# A nanobody against the ribonuclease P protein component

The target is the protein component of ribonuclease P from Acidobacteriota, part of the enzyme that matures the 5′ ends of tRNAs. The site is mostly helical, with a long C-terminal helix, a neighbouring helical stretch and some loops at the edge.

Target sequence: MRPDPRLRKRSEFQLVYNRGMRVPGRFVVLFGLAHTGGACRLGITVSRKVGTAVVRNRARRRIRELFRRQPATSLFAGDVVVNARRACAGVRWSELEQDFTQCLARLVTKAARDASQSGC

Starting nanobody (VHH): QVQLQESGGGLVQPGGSLRLSCAASGRTSDIGLMSWFRQAPGKEREFVAVAFKIGGLTFYADSVQGRFTVSRDDAKNTVYLQMNSLKPEDTAVYYCAIRILLGRYTSRTYWGQGTQVTVSA

Computed backbone of the complex, before any changes:
């Protein structure tokens, strides 16, 4: 099993924030920066407002698991940063999964709208 | 390895309806989304509608919301676009596009050849 592709460098996160599309949900905010040849890569950020270090680490783990479990994660060809909102800390799995799924679909749709002019 | 064939285009009067179909053949396992785009003469290609496998979610361009309905039949690997209340500004070549999931982190988009829709009095 190969490790999941992840954003690791601060500069990679900054590029997604500066150049990417923003899709806010109830419990997460997704930022996506499309690229033509890459696998989907995941970055995770968790606001200090989410809670203690233990709570924030759990939120990161849950978001990573969403990414691993969703066969549709590769629908976005590019870098995705998921920011956990304060409300993420107490949310049930099913609600978090639904919110993430809707945000991912909106992100992909937004990319399709922006890329329609290139034809490639 | 994947082929898309659009059908159902044609000439229709304003206010009329058409139903487009796009059948995917070849190596078509795990189609994560199916979508429609259009390109009018002298204009850039624009997004029309998308149907996602996950959650059964659909999204539309503002210009067609309420008039067009996208749907998919996964058993036939086919996406449909029901177009009602057609207007002259809907005149365009309509293209089908699908995104096939090749792995957890990889996907590929395939495009059809297009079908002409003309709305004129």
């Amino acid at each position: 099993m190969r490790p999941d592709p992840r954003l690791r460098k601060r500069s990679e996160f900054q590029l997604v924030y500066n150049r990417g599309m923003r899709v806010p949900g109830r419990f997460v905010v997704l930022f996506g920066l499309a690229h033509t040849g890459g696998a989907c890569r995941l970055g995770i950020t968790v606001s200090r407002k989410v809670g203690t270090a233990v709570v924030r680490n759990r939120a990161r783990r849950r978001i990573r698991e969403l990414f691993r479990r969703q066969p549709a994660t590769s629908l976005f060809a590019g870098d995705v940063v998921v920011n956990a909102r304060r409300a993420c800390a107490g949310v049930r799995w099913s609600e978090l999964e639904q919110d993430f799924t809707q945000c991912l679909a909106r992100l992909v749709t937004k990319a399709a709208r922006d890329a329609s002019q290139s034809g490639c | 390895q994947v082929q898309l064939q659009e059908s159902g285009g044609g000439l229709v009067q304003p206010g009329g309806s058409l139903r487009l179909s796009c059948a995917a053949s070849g190596r078509t396992s795990d189609i994560g989304l199916m979508s429609w785009f259009r390109q009018a003469p002298g204009k850039e290609r624009e997004f029309v509608a998308v149907a996602f496998k996950i959650g059964g979610l659909t999204f539309y361009a503002d210009s067609v919301q309420g008039r067009f309905t996208v749907s998919r039949d996964d058993a036939k690997n086919t996406v449909y676009l029901q177009m009602n209340s057609l207007k002259p500004e809907d005149t365009a070549v309509y293209y089908c596009a699908i995104r096939i999931l090749l792995g957890r982190y990889t996907s590929r988009t395939y495009w059809g050849q297009g079908t002409q829709v003309t709305v004129s009095a």

Every structure and binding effect described here is computed rather than measured. Numbering runs sequentially along each chain and follows no antibody scheme.

At the start, the binder's CDR2 and adjacent framework lie along the long helix, around target Thr101 to Arg113. CDR3 covers target Pro71 to Leu75 and reaches the loops at Pro5 and Cys40. Each round applies one or more swaps to the template, meaning the best design so far, and is judged against it.

## CDR2 between the helices

In round 1, the p.Phe52Trp change seems to hurt predicted binding badly. Binder Phe52 rests on a hydrophobic patch formed by target Leu75, Ala105 and Val108. With tryptophan, the binder cannot be placed reliably. The larger ring may not fit the patch, and the template keeps Phe52.

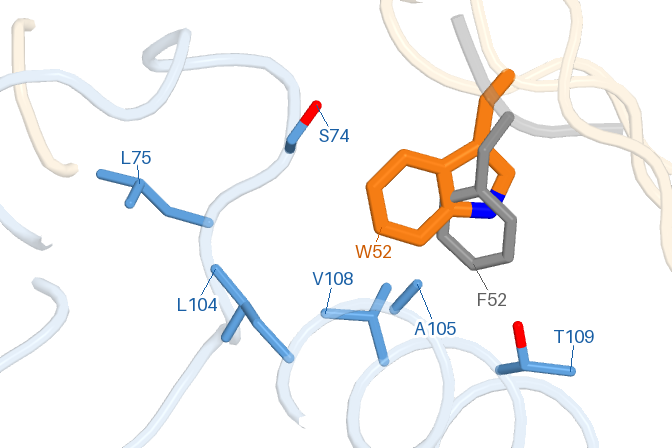
Close-up of p.Phe52Trp, with the old side chain in gray, the new one in orange and target residues, including Leu75, Ala105 and Val108, in blue. In every panel, a dashed line is a polar contact in that particular model; only those that persist from model to model count as bonds in the text.

In round 2, p.Ile54Gly is expected to weaken the complex. Binder Ile54 touches target Ala72 and Thr101, whereas glycine makes no lasting contact. Over in CDR3, binder Arg104 loses its backbone hydrogen bond to target Thr73, and binder Ser107 stops packing against target Ser74. Removing the side chain probably costs nonpolar surface and loosens the loop, so Ile54 stays.

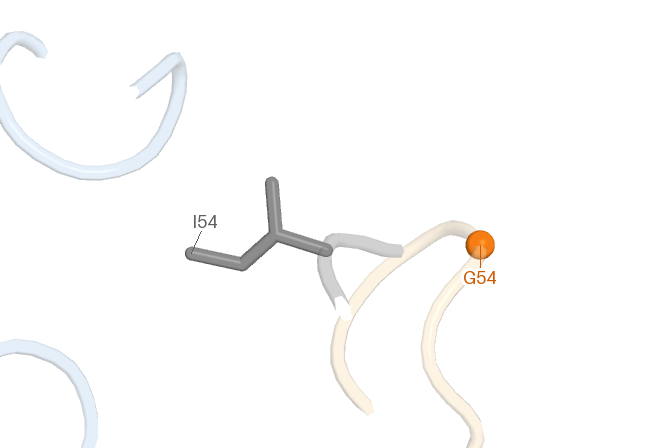
Close-up of p.Ile54Gly, with the old binder laid onto the new pose.

## CDR3 and the edge of the site

Per the model, p.Leu101Arg in round 3 probably enhances recognition of the target. Leucine lies against target Pro71, Ser74 and Leu75, and arginine keeps Pro71 and Ser74. Its long aliphatic stem can plausibly pack there while the charged tip stays solvated.

Elsewhere, binder Tyr105 gains contact with target Arg68, and binder Thr106 with target Ala39. Binder Ile54 leaves target Ala72, and the CDR3 contacts lost in round 2 disappear here too, so those losses alone do not decide an outcome. The benefit may come from the way CDR3 resettles. Arg101 enters the template.

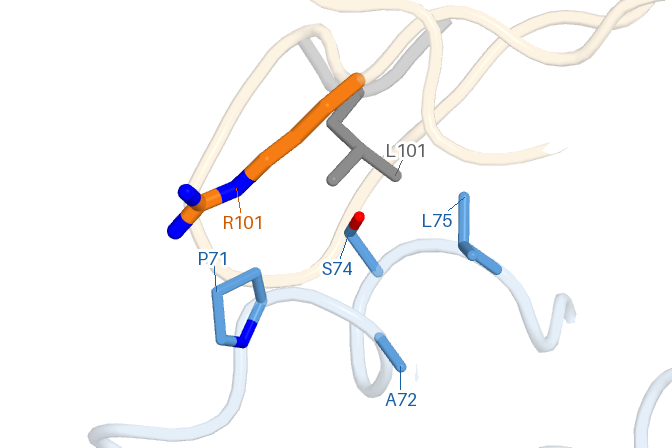
The p.Leu101Arg swap beside target Pro71, Ala72, Ser74 and Leu75.

Modeling suggests that, upon p.Thr106Arg in round 4, the binder loses much of its affinity. Binder Thr106 sits against target Ala39, and the arginine variant has no dependable binding mode. A long cationic side chain seems poorly accommodated in this version of the binder, and the swap is dropped.

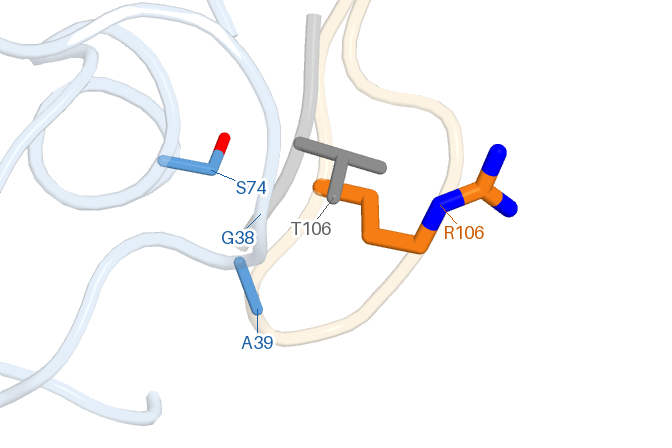
The p.Thr106Arg swap beside target Gly38, Ala39 and Ser74.

In round 5, p.Arg104Lys seems to do serious harm to predicted binding. Binder Arg104 packs against target Arg68 and hydrogen-bonds to its backbone, despite their like charges. Lysine leaves the pose unresolved. Since it preserves the charge, what matters is probably the reach and flat, hydrogen-bonding shape of the guanidinium group. Arg104 stays.

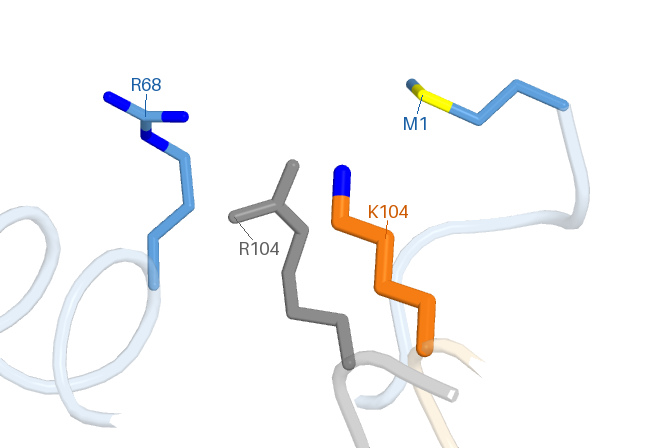
The p.Arg104Lys variant laid onto the earlier design's pose, with target Met1 and Arg68.

In round 6, p.Thr106Ser is expected to weaken the complex greatly. Threonine's contact with target Ala39 goes, and serine only grazes target Ser74. Binder Val50 also leaves target Thr109, and binder Tyr105 leaves target Thr73. Threonine's methyl group may help seat the loop in this template, which remains unchanged.

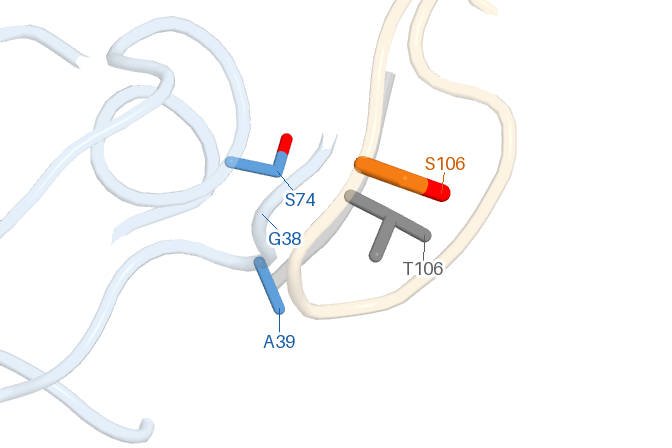
The p.Thr106Ser swap with target Gly38, Ala39 and Ser74.

Round 7 combines p.Phe59Tyr, p.Arg101Tyr and p.Thr106Ile, which per the model probably impair recognition severely. In the template, binder Phe59 in CDR2 spans target Ala105, Arg106 and Thr109, while binder Arg101 meets target Pro71 and Ser74, and binder Thr106 meets target Ala39. The variant yields no trustworthy arrangement. No single swap can be blamed, and none is kept.

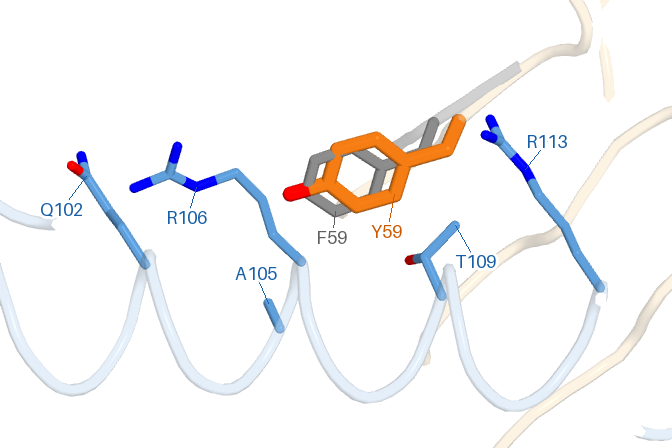
The p.Phe59Tyr swap near target Ala105, Arg106 and Thr109.

For round 8, modeling suggests that p.Tyr105His costs the binder a great deal of affinity. Tyrosine contacts target Pro5, Ala39, Phe67, Arg68 and Thr73. Histidine retains Pro5, Ala39 and the backbone hydrogen bond with target Cys40, and adds a hydrogen bond to target Asp4. However, it loses the helical contacts, and binder Arg104 loses its bond to target Arg68. The smaller, more polar ring apparently cannot bridge loops and helix, so Tyr105 stays.

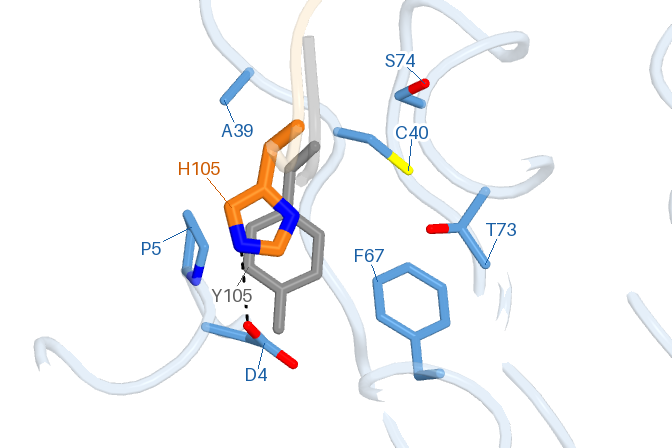
The p.Tyr105His swap among target Asp4, Pro5, Ala39, Cys40, Phe67 and Thr73.

In round 9, p.Gly32Pro, p.Gly103Ser and p.Thr106Arg together seem to hurt predicted binding considerably. In CDR1, binder Pro32 packs against target Leu75, which glycine only brushes. Binder Ser103, like glycine, hardly reaches target Ser74, and binder Arg106 trades firm contact with target Ala39 for glancing contact with Ala39 and Ser74.

Binder Ser107 regains its packing on target Ser74, but binder Phe37 and Tyr105 lose target Ala112 and Thr73, respectively. These mixed changes do not explain so large a decline. The template is unchanged.

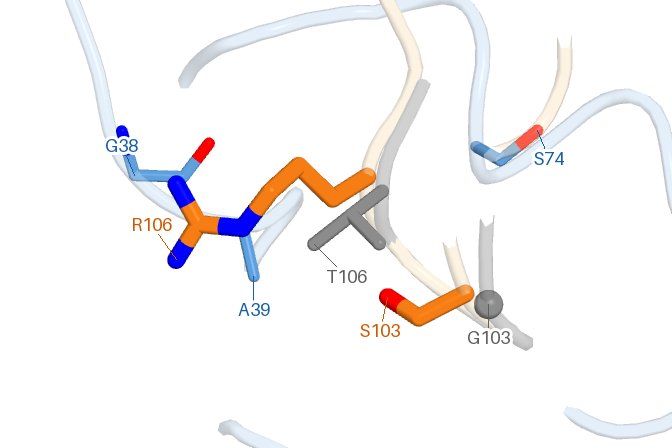
The p.Thr106Arg and p.Gly103Ser swaps with target Gly38, Ala39 and Ser74.

## CDR2 along the long helix

In round 10, p.Ile54Leu is expected to weaken the complex. Both isomers touch target Thr101, but with leucine, binder Val50 loses target Thr109 and binder Tyr105 loses target Arg68. Alongside the glycine result, this suggests that branching close to the backbone helps position CDR2. The swap is not kept.

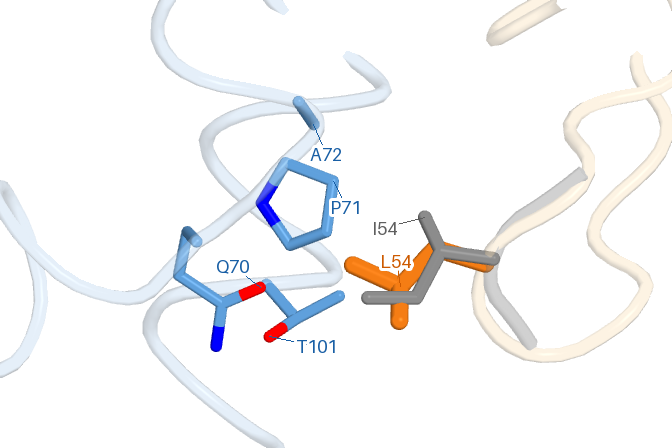
The p.Ile54Leu swap near target Gln70, Pro71, Ala72 and Thr101.

Round 11 brings p.Gly32Ile, p.Leu57Arg and p.Phe59Leu, and per the model recognition probably suffers heavily. In the template, binder Gly32 skims target Leu75, binder Leu57 skims target Thr101, Gln102 and Ala105, and binder Phe59 lies against the long helix. The variant cannot be positioned with confidence. Losing the aromatic ring is a plausible cause, although this round does not isolate it. All three swaps are dropped.

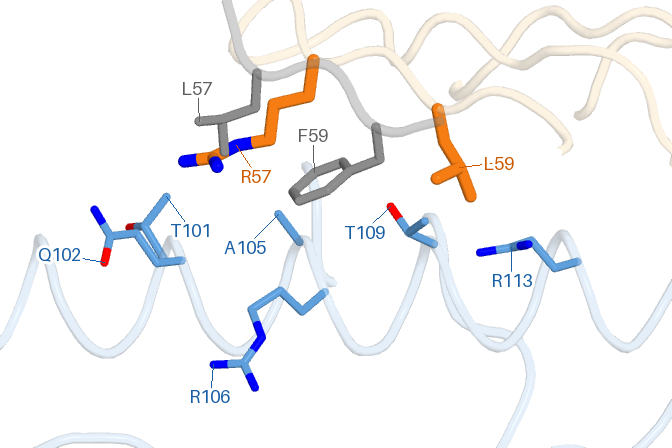
The p.Phe59Leu and p.Leu57Arg swaps along target Thr101, Gln102, Ala105, Arg106 and Thr109.

Modeling suggests that, upon p.Phe52Asn in round 12, the binder loses affinity. Asparagine gives up the hydrophobic packing on target Leu75, Ala105 and Val108, and instead hydrogen-bonds to target Thr109 and the backbone of Ala105. The pose shifts: binder Ile54 and Leu57 move onto target Ala105, while binder Leu33 and Phe47 lose target Leu75 and Thr109, respectively. The new polar bonds apparently do not replace a well-fitted nonpolar ring, and Phe52 stays.

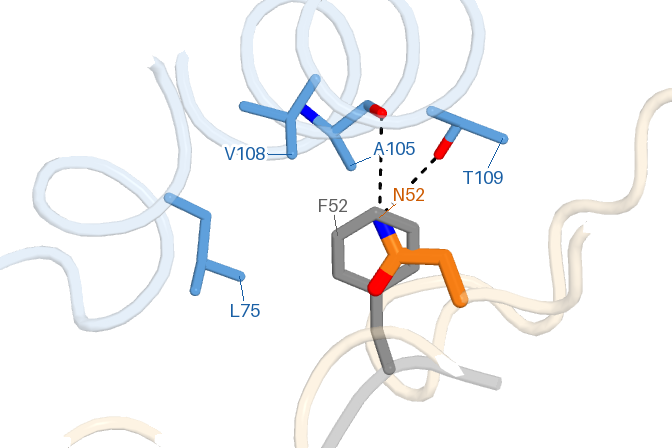
The p.Phe52Asn swap with target Leu75, Ala105, Val108 and Thr109.

In round 13, the p.Gly55Phe change seems to help predicted binding. Binder Gly55 has no persistent contact, whereas phenylalanine lies against target Gln98 and Thr101. The ring probably covers the nonpolar parts of these polar side chains, extending the interface along the helix without displacing other contacts. Phe55 joins Arg101 in the template.

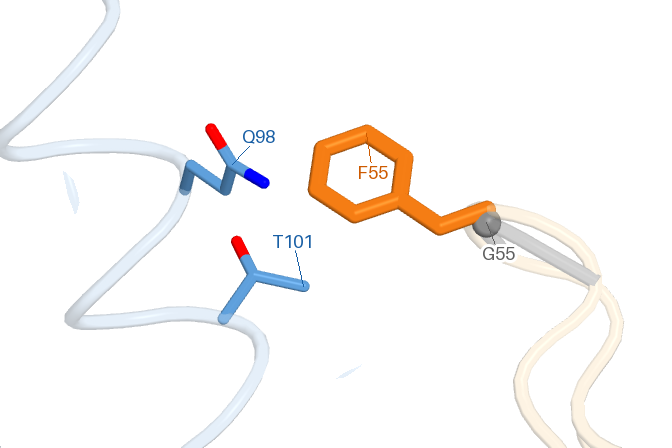
The p.Gly55Phe swap beside target Gln98 and Thr101.

## CDR2 and CDR3 across the site

In round 14, p.Ile54Val, p.Gly103Glu and p.Thr106Arg together are expected to strengthen the complex. Binder Val54, branched near the backbone like isoleucine, touches target Ala72 as well as Thr101. Binder Glu103 still only grazes target Ser74, and binder Arg106 settles on target Gly38 instead of Ala39. Binder Ser107 gains packing and a backbone hydrogen bond with target Ser74, while binder Tyr105 leaves target Ala39.

Arginine at binder position 106 fares badly in rounds 4 and 9, so its effect appears to depend on context. Glu103 might offset the positive charge of CDR3, but Val54 and Phe55 are also present now, and no swap can be credited alone. All three swaps enter the template.

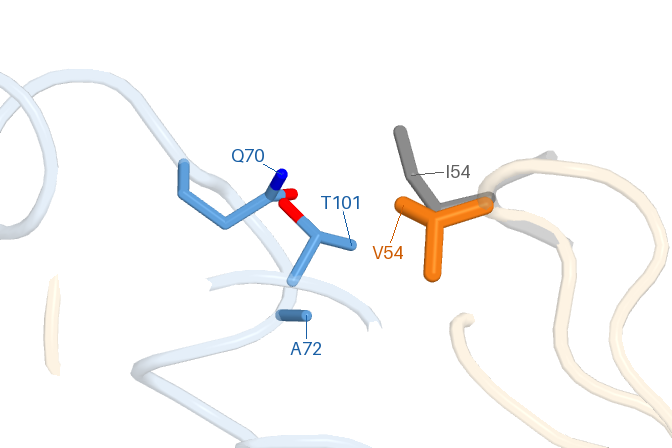
The p.Ile54Val swap near target Gln70, Ala72 and Thr101.

Round 15 combines p.Leu57Val, p.Phe59Ile and p.Arg104Phe, which per the model probably impair recognition sharply. The swaps shorten binder Leu57, now against target Gln102, remove the ring lying on target Ala105, Arg106 and Thr109, and eliminate the side chain that bonds to target Arg68. No credible pose emerges. This agrees with earlier losses involving binder positions 59 and 104, without separating their effects, and the template stands.

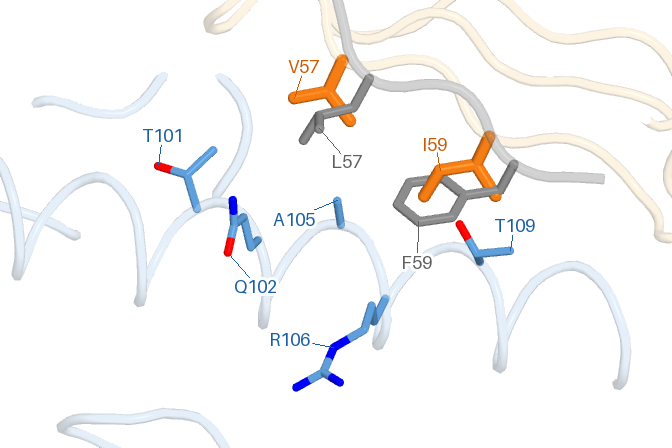
The p.Phe59Ile and p.Leu57Val swaps along target Gln102, Ala105, Arg106 and Thr109.

For round 16, modeling suggests that p.Arg99Thr causes a large loss of affinity. Binder Arg99 packs against target Leu75 and hydrogen-bonds to its backbone. Threonine keeps only the packing, presumably being too short for the bond. Binder Arg104 also loses its bond to target Arg68, and binder Val50 and Leu57 lose target Thr109 and Gln102, respectively. Arg99 may therefore steady the wider interface, and it stays.

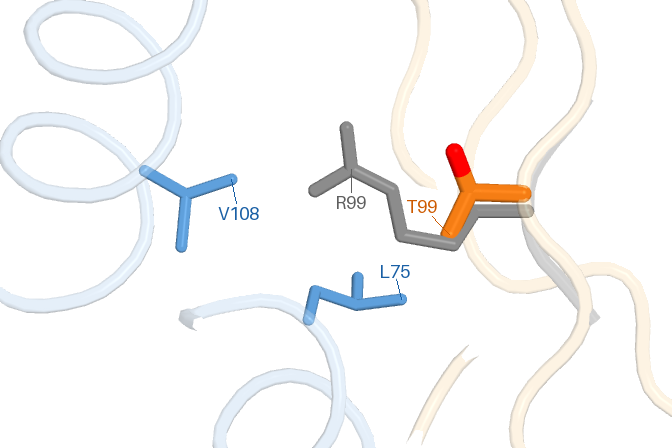
The p.Arg99Thr swap beside target Leu75 and Val108.

In round 17, the p.Arg106Tyr change seems to do next to nothing to predicted binding. Tyrosine rests on target Ala39, where arginine rests on target Gly38. Binder Ser107 gains a hydrogen bond to target Ser74, and binder Val50 loses target Thr109. These changes may roughly cancel, and the template keeps its arginine.

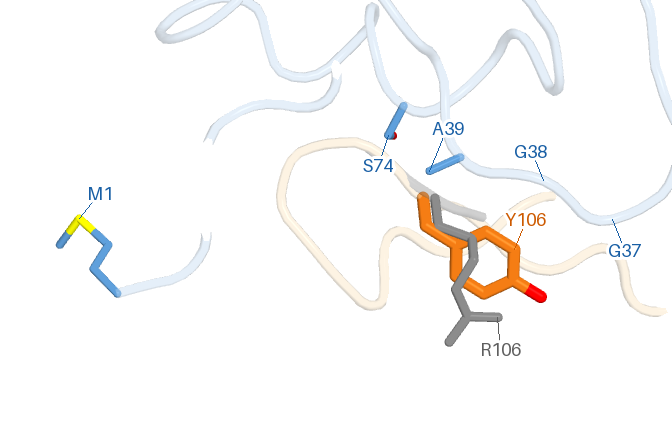
The p.Arg106Tyr swap near target Gly37, Gly38, Ala39 and Ser74.

In round 18, p.Phe52Trp, p.Glu103Phe and p.Tyr105Phe are expected to weaken the complex drastically. In the template, binder Phe52 covers its hydrophobic patch, binder Glu103 brushes target Ser74, and binder Tyr105 packs against target Pro5, Phe67 and Arg68. The variant's placement is too uncertain to read contacts from. Tryptophan is damaging alone in round 1 and could suffice here, so the other swaps cannot be judged. None is kept.

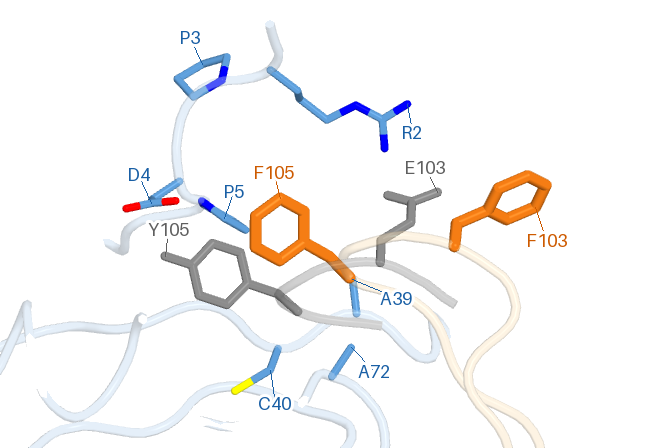
The p.Tyr105Phe and p.Glu103Phe swaps near target Asp4, Pro5, Ala39, Cys40 and Ala72.

## The whole interface

The best design overall is the template from round 14, carrying p.Ile54Val, p.Gly55Phe, p.Leu101Arg, p.Gly103Glu and p.Thr106Arg. It is predicted to be far better than the starting design, and its interface is modelled with confidence.

Final sequence: QVQLQESGGGLVQPGGSLRLSCAASGRTSDIGLMSWFRQAPGKEREFVAVAFKVFGLTFYADSVQGRFTVSRDDAKNTVYLQMNSLKPEDTAVYYCAIRIRLERYRSRTYWGQGTQVTVSA

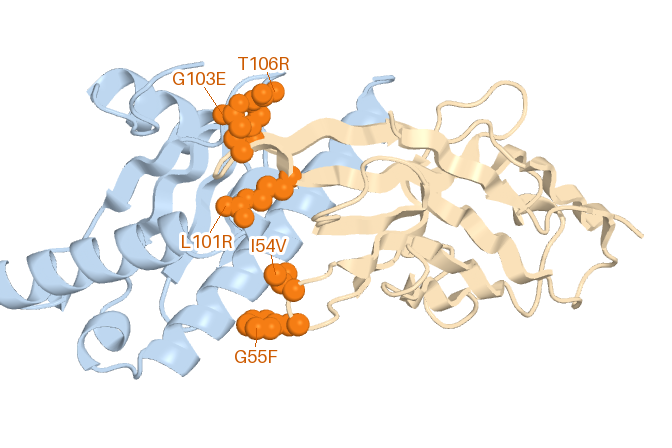
The whole final complex, with the target in pale blue, the binder in pale orange and side chains that differ from the start as orange spheres.

## What the target wants from a binder

Along the long helix, the predictions favor closely fitted nonpolar side chains. Binder position 52 prefers phenylalanine against target Leu75, Ala105 and Val108. Binder position 54 suits a β-branched isoleucine or valine, and phenylalanine at 55 extends coverage to target Gln98. Binder Phe59 also looks worth keeping, though it is only replaced alongside other swaps.

In CDR3, the predictions favor arginines at 99 and 104, which reach the backbone of target Leu75 and Arg68, and tyrosine at 105, which bridges loops and helix. Arginine is preferred over leucine at binder position 101. Binder position 106 depends on its surroundings: threonine does best in the earlier template, while arginine and tyrosine serve about equally in the final one. Binder Glu103 is supported only as part of a combination.

The predictions argue against enlarging binder Phe52 or making it small and polar, against glycine or leucine at 54, and against shortening the side chains at 99, 104 or 105. Even conservative swaps are expected to be costly where they give up the shape or reach that a contact needs.